Q: The target is a META domain-containing protein from Hydrogenophaga.

Target sequence: MKTLSVVLGLSAVLAGCGHQPQSLPTLASLQALPGTQWVPADPALALLPLGQRPELQFVSPTQVIGHSGCNRFAGALHLGGGGLQMGPLAGTRRACTDELMVVESRVLRALDATRGGRLEPGQLVLLDARGAELMRWVQRH

Starting binder: NHEQFKPLRDSPKEALEKRLKFVENMIKFIEKEPEDDEELIPKDKRLFILRAEREFLIEQLKKMQ

Computed backbone of the complex, before any changes:
Amino acid sequence: MKTLSVVLGLSAVLAGCGHQPQSLPTLASLQALPGTQWVPADPALALLPLGQRPELQFVSPTQVIGHSGCNRFAGALHLGGGGLQMGPLAGTRRACTDELMVVESRVLRALDATRGGRLEPGQLVLLDARGAELMRWVQRH
Amino acid sequence: NHEQFKPLRDSPKEALEKRLKFVENMIKFIEKEPEDDEELIPKDKRLFILRAEREFLIEQLKKMQ
């Protein structure tokens, strides 16, 4: 996303103390995930129409819900020891366009493979068991 | 670690080619949708952003010939 990384002219604003930062603060730990809502960092996913945009919501310490781009889903959430695991995921089984079925497959496979997370300013990076990046999410207000 | 003994994964060029195809498919999908709605970012601006990534990927692939 090199062209999408163009810095807004807000840098001088932060020096003034009174303007909102470009992203939300870094969460203190994965234990702070309950009550938060997330959308994909990937512009190819984030710029889909609202009804077809993947979403991830940590509704409680034990439950996650969301939208895959095609179907809604829910599953167990397991937090502990720096770990993050979601699933098994269950959801509706509507058929969507081929493009949205690819989006759904990418999202659900990334969630299913998640074993950890790295927290960055306004972002959650889902990690597999080897610590490799699966998918990035941006916190929604 | 079972994956350490598998054949090599996608080369950097193959990864960019797969990304380009995915981005092109998403552009085509968005182009076909009616303008709507409650979106904070209009359709033409969303397409501009994705088309800029497409151009970047094309340029990167040219460098890898």

A: Every structure and binding outcome discussed here is a computational prediction, not a measurement.

Q: The binder's loop residue Glu39 rests against target Leu50, hydrogen-bonds to its backbone and forms a salt bridge with target Arg53. True or false: Glu39Ser is predicted to favor binding.

A: False; it is predicted to disfavor binding strongly. No reliable bound arrangement emerges. Serine is short and uncharged, so it probably cannot replace the pairing with Arg53.

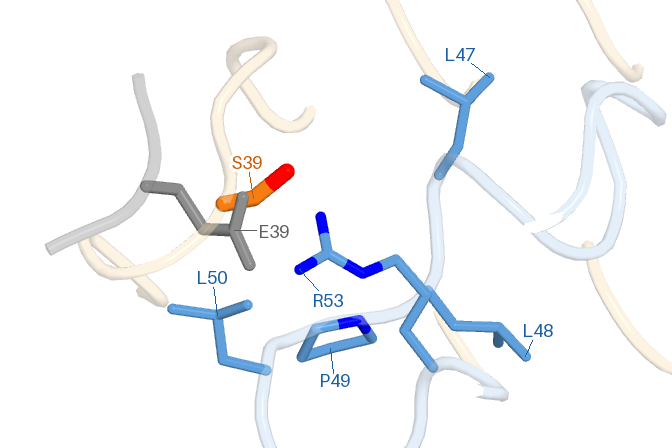
Glu39Ser near target Leu50 and Arg53, with the old side chain gray, the new one orange and target residues blue. Each close-up shows one of several predicted models, with close polar atoms joined by dashes; the discussion ignores those that don't recur across predictions.

Q: Ile41, in the same binder loop, only grazes target Leu47. Is Ile41Tyr expected to enhance or reduce affinity?

A: It is expected to reduce it greatly, and the complex cannot be modelled with confidence. So faint an original contact hardly explains this; perhaps the bulky ring disturbs the loop.

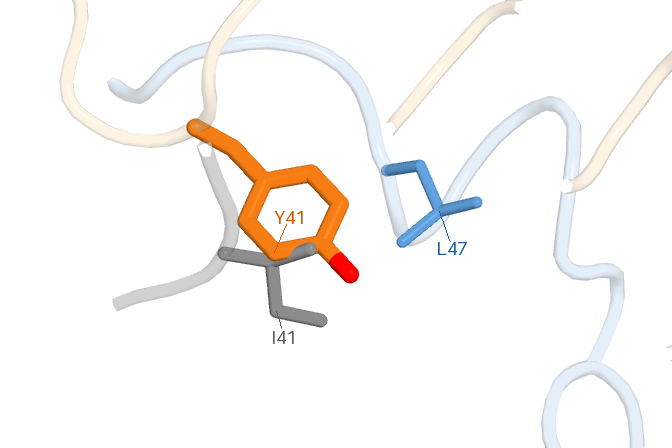
Ile41Tyr beside target Leu47.

Q: How would you characterise the predicted outcome of Ile41Val, at that same light contact?

A: Impaired binding, though less severely than with tyrosine. Valine, a carbon smaller than isoleucine, makes no consistent target contact. Isoleucine's particular shape may help support the loop in this parent sequence.

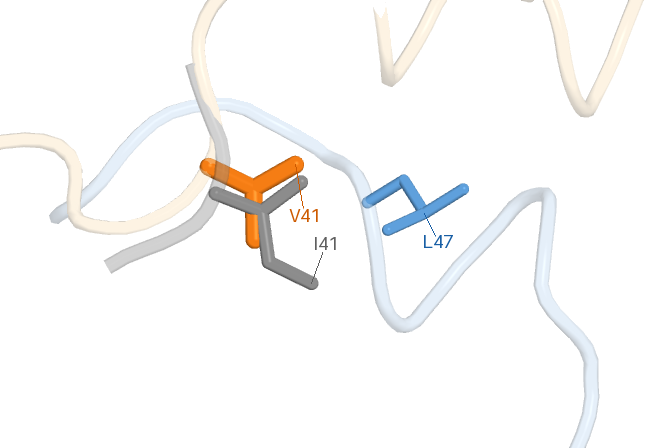
Ile41Val beside target Leu47.

Q: The binder's loop residue Glu33 lies against target Pro49. True or false: Glu33Asp should favor binding in the model.

A: True, and this variant becomes the parent sequence. Asp33 keeps the charge and still meets Pro49, so the contacts don't explain the gain. A shorter, less flexible side chain may suit the loop.

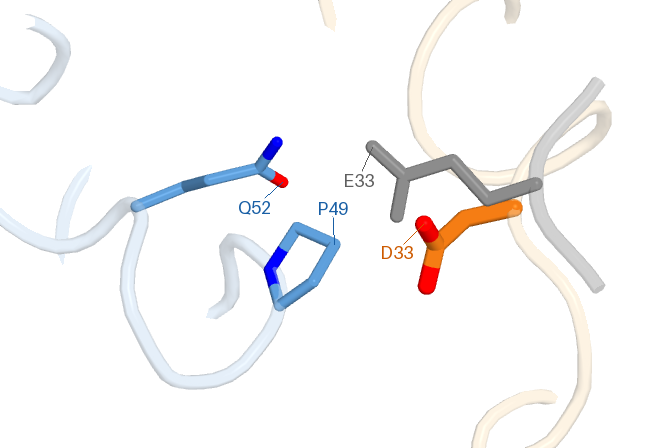
Glu33Asp with target Pro49 and Gln52.

Q: Would Ile41Asp, changing the binder residue that skims target Leu47, be expected to raise or lower affinity?

A: The prediction is much lower affinity, with no dependable placement of the binder. Swapping a hydrophobic side chain for a charged one may unsettle the loop, at least in this parent sequence.

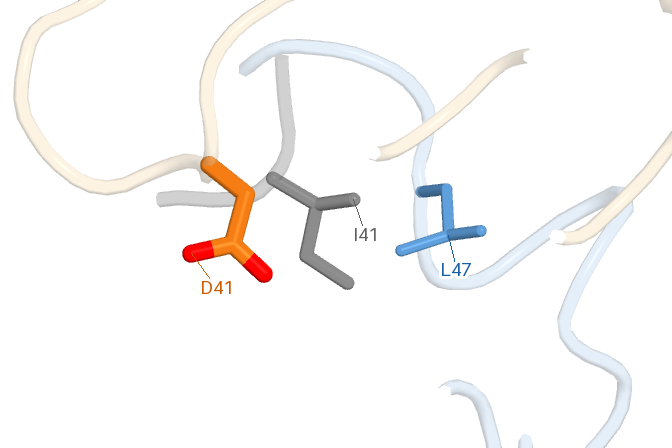
Ile41Asp beside target Leu47.

Q: What is the predicted outcome of Glu39Val, at the binder's link to target Leu50 and Arg53?

A: Severely impaired binding, without a trustworthy complex. Valine could in principle pack against a leucine, but it offers arginine no charged partner.

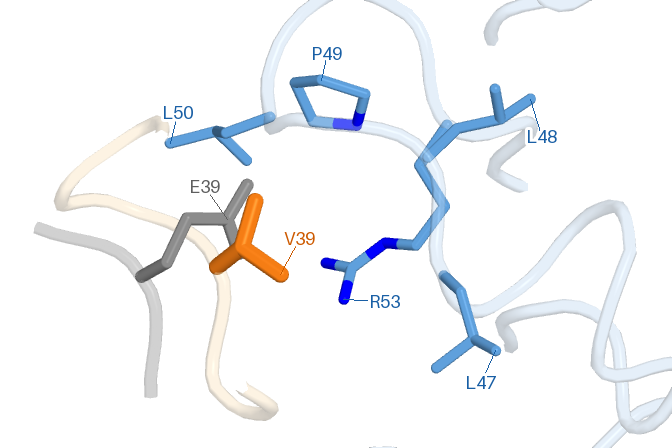
Glu39Val near target Leu50 and Arg53.

Q: Asn25, on the binder's second helix, just brushes target Glu99. True or false: the predictions favor Asn25Ser.

A: True, and the mutation joins Asp33 in the parent sequence. Ser25 touches Glu99 just as lightly, leaving the gain unexplained by contacts. A smaller residue might be easier to accommodate there.

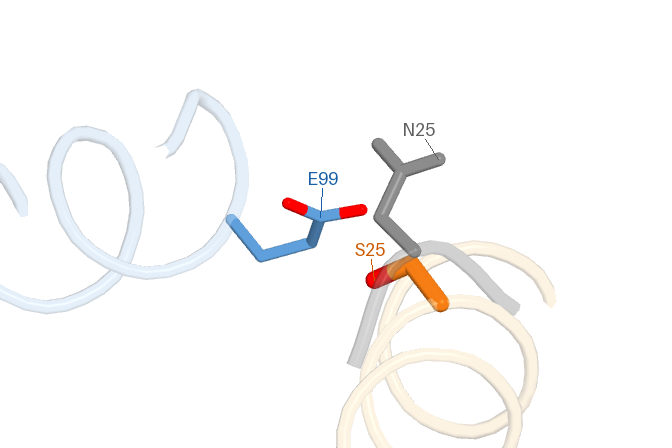
Asn25Ser beside target Glu99.

Q: Phe22, on that helix, nestles against target Ala44, Leu45, Val102, Val103 and Arg106. Is Phe22Trp expected to enhance or reduce affinity?

A: It is expected to reduce it sharply. Trp22 reaches the same residues, but the binder's Met26 loses target Val103. Like charges also separate, with binder Arg19 parting from target Arg106 and binder Glu53 from target Asp42, yet that does not compensate. The larger ring probably disturbs the fit of this largely hydrophobic patch.

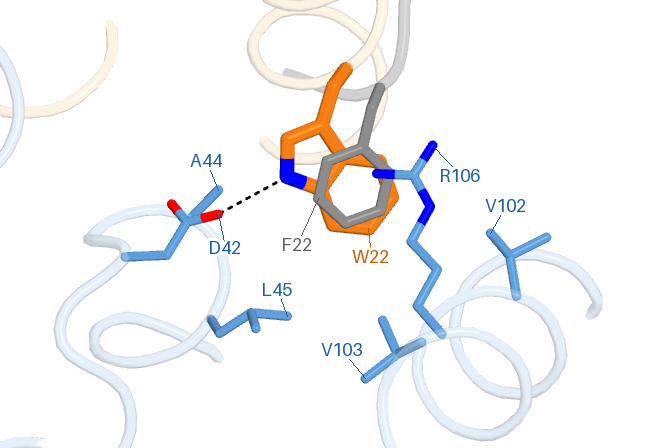
Phe22Trp among target Asp42, Ala44, Leu45, Val102, Val103 and Arg106.

Q: Ile49, on the binder's third helix, sits against target Leu47. Characterise the modelled outcome of Ile49Gln.

A: Greatly impaired binding. Gln49 still touches Leu47, but the binder's Glu39 loses its hydrogen bond to the backbone of target Leu50. A polar amide is likely a poor cover for leucine, and the disturbance seems to reach the loop.

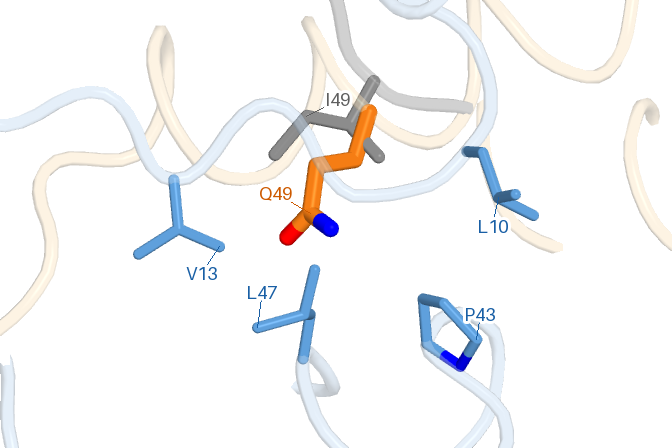
Ile49Gln with target Pro43 and Leu47.

Q: Ile30, on the binder's second helix, contacts target Leu48. True or false: Ile30Met is predicted to strengthen binding.

A: False; it is predicted to weaken it. Met30 meets target Leu47 instead, while the binder's own Leu50 loses contact with Leu47. The longer, unbranched chain may intrude on its neighbor's space.

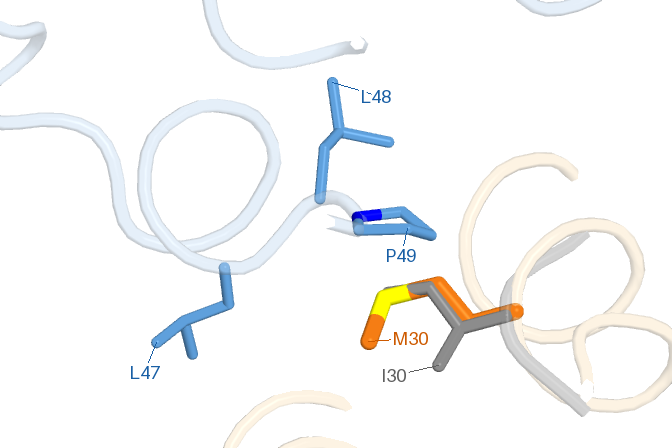
Ile30Met with target Leu47, Leu48 and Pro49.

Q: Is Glu39Ile, replacing the binder's partner for target Leu50 and Arg53, expected to be affinity-enhancing or affinity-reducing?

A: Expected to be strongly reducing, again with no convincing bound structure. Serine, valine and isoleucine all fare badly, suggesting that glutamate's reach and charge matter in these parent sequences.

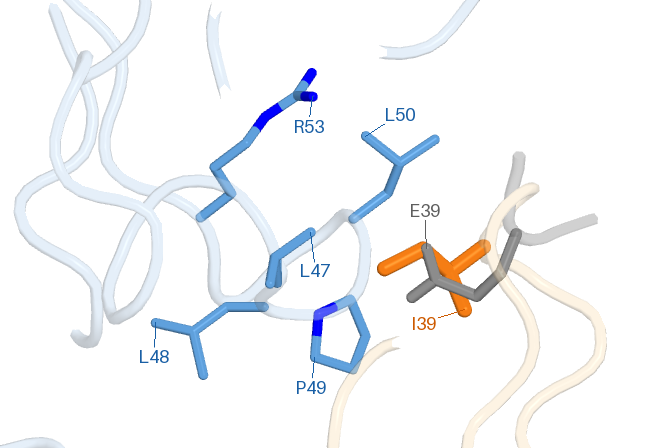
Glu39Ile near target Leu50 and Arg53.

Q: Phe29, on the binder's second helix, spans target Leu48, Pro49, Gln52, Thr97, Glu99 and Leu100. What outcome is predicted for Phe29Val?

A: Improved binding, so Val29 enters the parent sequence. It gives up Gln52 and Thr97 but keeps the rest. The binder's Ser25 now packs against target Glu99, its Met26 gains target Ala44 and Leu48, and its Glu53 is no longer near target Asp42. Removing the ring plausibly lets the whole helix settle closer.

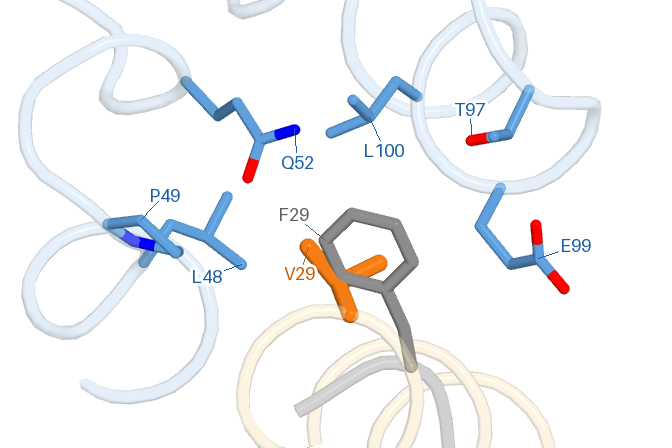
Phe29Val among target Leu48, Pro49, Gln52, Thr97, Glu99 and Leu100.

Q: In this parent sequence, Ile41 still only grazes target Leu47. True or false: Ile41Asp would now be predicted to favor binding.

A: False; predicted binding is essentially unaffected, and the parent sequence keeps Ile41. Asp41 has no stable target contact. The binder's Glu39 loses its hydrogen bond and salt bridge, and Val29 loses target Pro49. Meanwhile binder Ile30, Asp37 and Leu40 pick up target Leu47, Leu50 and Pro49, respectively. This repacking may offset the losses. The same mutation fares very badly earlier, so its cost evidently depends on the surrounding sequence.

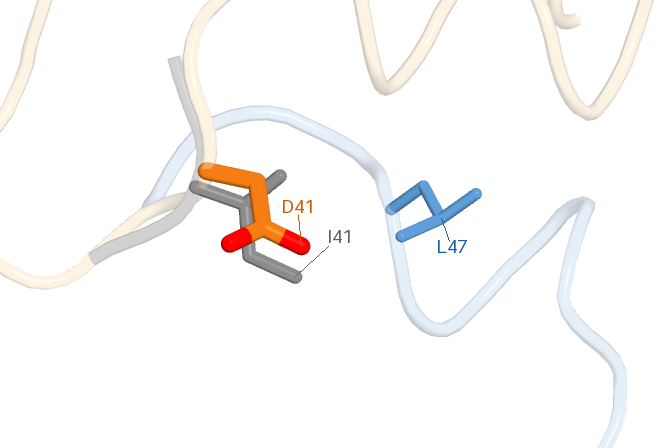
Ile41Asp beside target Leu47.

Q: The binder's Leu50, on its third helix, fits against target Pro43, Ala44 and Leu47. Should Leu50Phe enhance or reduce modelled affinity?

A: It is expected to reduce it drastically, and no credible complex is found. Phenylalanine is also hydrophobic, so the likely trouble is a rigid ring too large for the space.

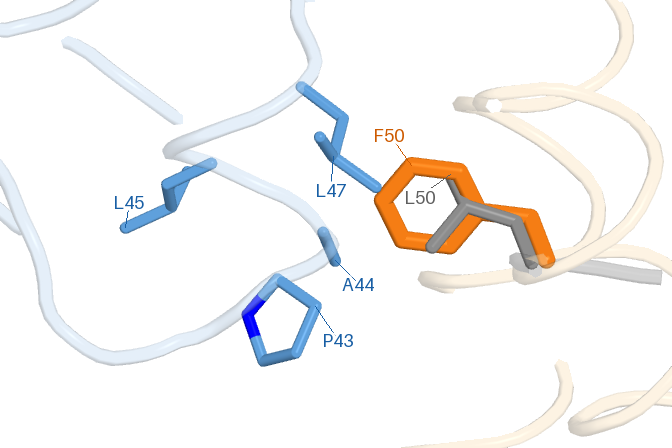
Leu50Phe near target Pro43, Ala44, Leu45 and Leu47, with the variant overlaid on the parent sequence's pose.

Q: Binder Phe22 still contacts target Ala44, Leu45, Val102, Val103 and Arg106. Characterise the predicted outcome of Phe22Trp with Val29 present.

A: Impaired binding, by a smaller margin than before. Trp22 hydrogen-bonds to target Asp42 but loses Ala44 and Val102. Binder Ile30 gains target Leu47, while Ser25 and Met26 lose target Glu99, and Val29 loses target Pro49. The new bond apparently cannot repay the disrupted packing along the helix.

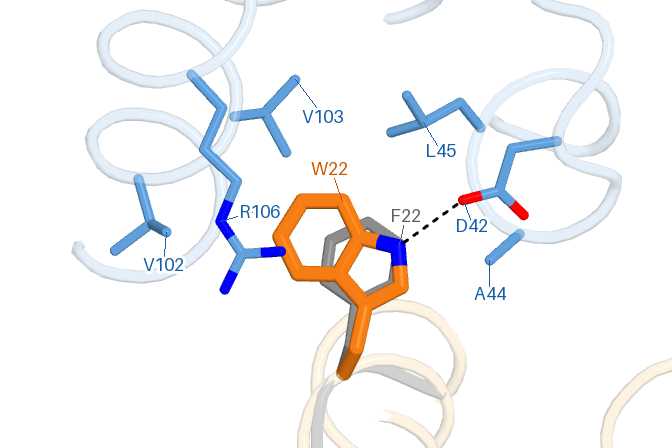
Phe22Trp among target Asp42, Ala44, Leu45, Val102, Val103 and Arg106, with the old binder overlaid on the new pose.

Q: Arg46, on the binder's third helix, leans on target Leu47, hydrogen-bonds to its backbone and sits near the like charge of target Arg53. True or false: Arg46Lys favors binding in the predictions.

A: False; predicted binding is about the same, and Arg46 stays. Lysine preserves all those interactions, presumably because it too is long and positively charged. Elsewhere, binder Ile30 gains target Leu47 and Val29 loses target Pro49.

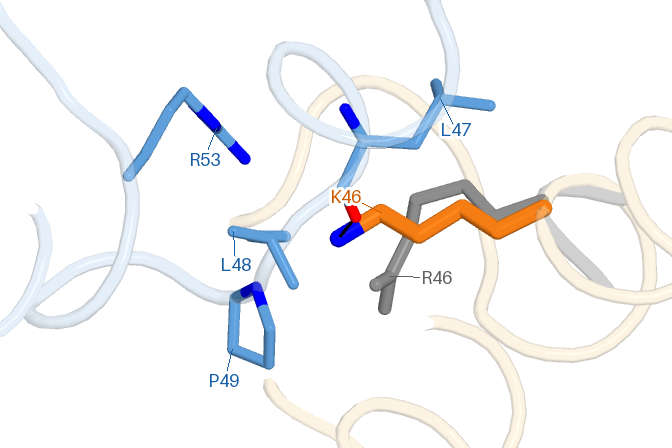
Arg46Lys with target Leu47 and Arg53, with the old binder overlaid on the new pose.

Q: Binder Ser25 rests against target Glu99. Is Ser25Gly expected to enhance or reduce affinity?

A: Expected to do neither, so Ser25 remains. Glycine scarcely reaches Glu99, suggesting that smallness matters more here than the contact itself.

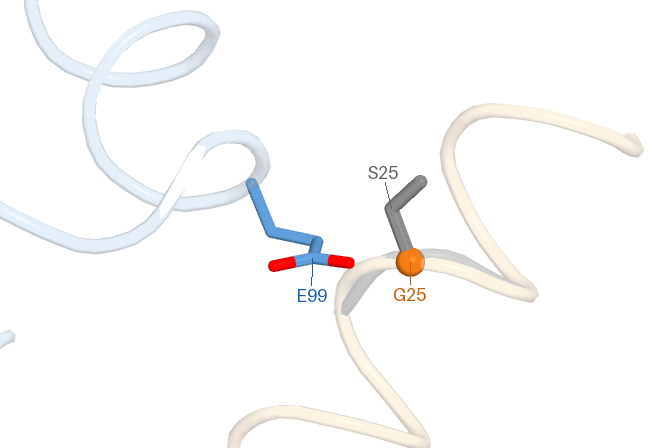
Ser25Gly beside target Glu99, with the old binder overlaid on the new pose.

Q: The binder's loop residue Glu38 makes only glancing contact with target Leu50. What is the computed outcome of Glu38Gln?

A: Essentially unchanged binding, and Glu38 is kept. Gln38 touches Leu50 just as faintly, so this charge seems to contribute little.

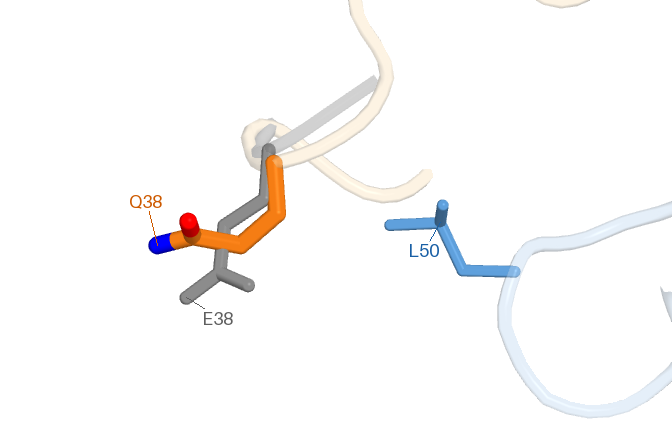
Glu38Gln beside target Leu50, with the old binder overlaid on the new pose.

Q: Which design is best overall?

A: The one carrying Glu33Asp, Asn25Ser and Phe29Val. It is predicted to bind far better than the starting binder, with a confidently modelled interface.

Final sequence: NHEQFKPLRDSPKEALEKRLKFVESMIKVIEKDPEDDEELIPKDKRLFILRAEREFLIEQLKKMQ

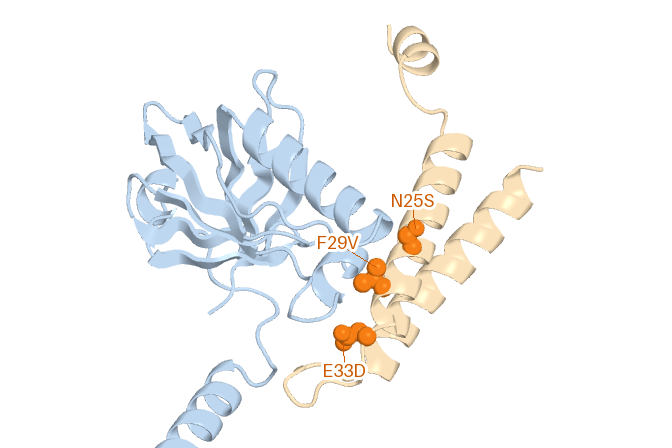
The final complex, with the target pale blue, the binder pale orange and side chains that differ from the start as orange spheres.

Q: What does this target want from a binder?

A: The predictions favor closely fitted hydrophobic side chains over the target's stretch from Pro43 to Leu50 and its helix bearing Glu99 to Arg106. On the binder's second helix, that means phenylalanine at 22, methionine at 26 (never varied), compact valine at 29 and isoleucine at 30, with a small residue at 25. On the third, Ile49 and Leu50 cover target Leu47, while arginine or lysine at 46 bonds to its backbone.

Around this core, they favor aspartate at binder position 33 and glutamate at 39, facing target Arg53, although one repacked variant tolerates losing that salt bridge. Isoleucine is the safest choice at 41, and 38 accepts glutamate or glutamine. Binder Arg19, also never varied, pairs with target Asp42.

The predictions disfavor larger rings at binder positions 22 and 50, methionine at 30, polar glutamine at 49 and short, uncharged residues at 39. Every retained mutation shortens a side chain, so a good fit appears to count for more than added bulk.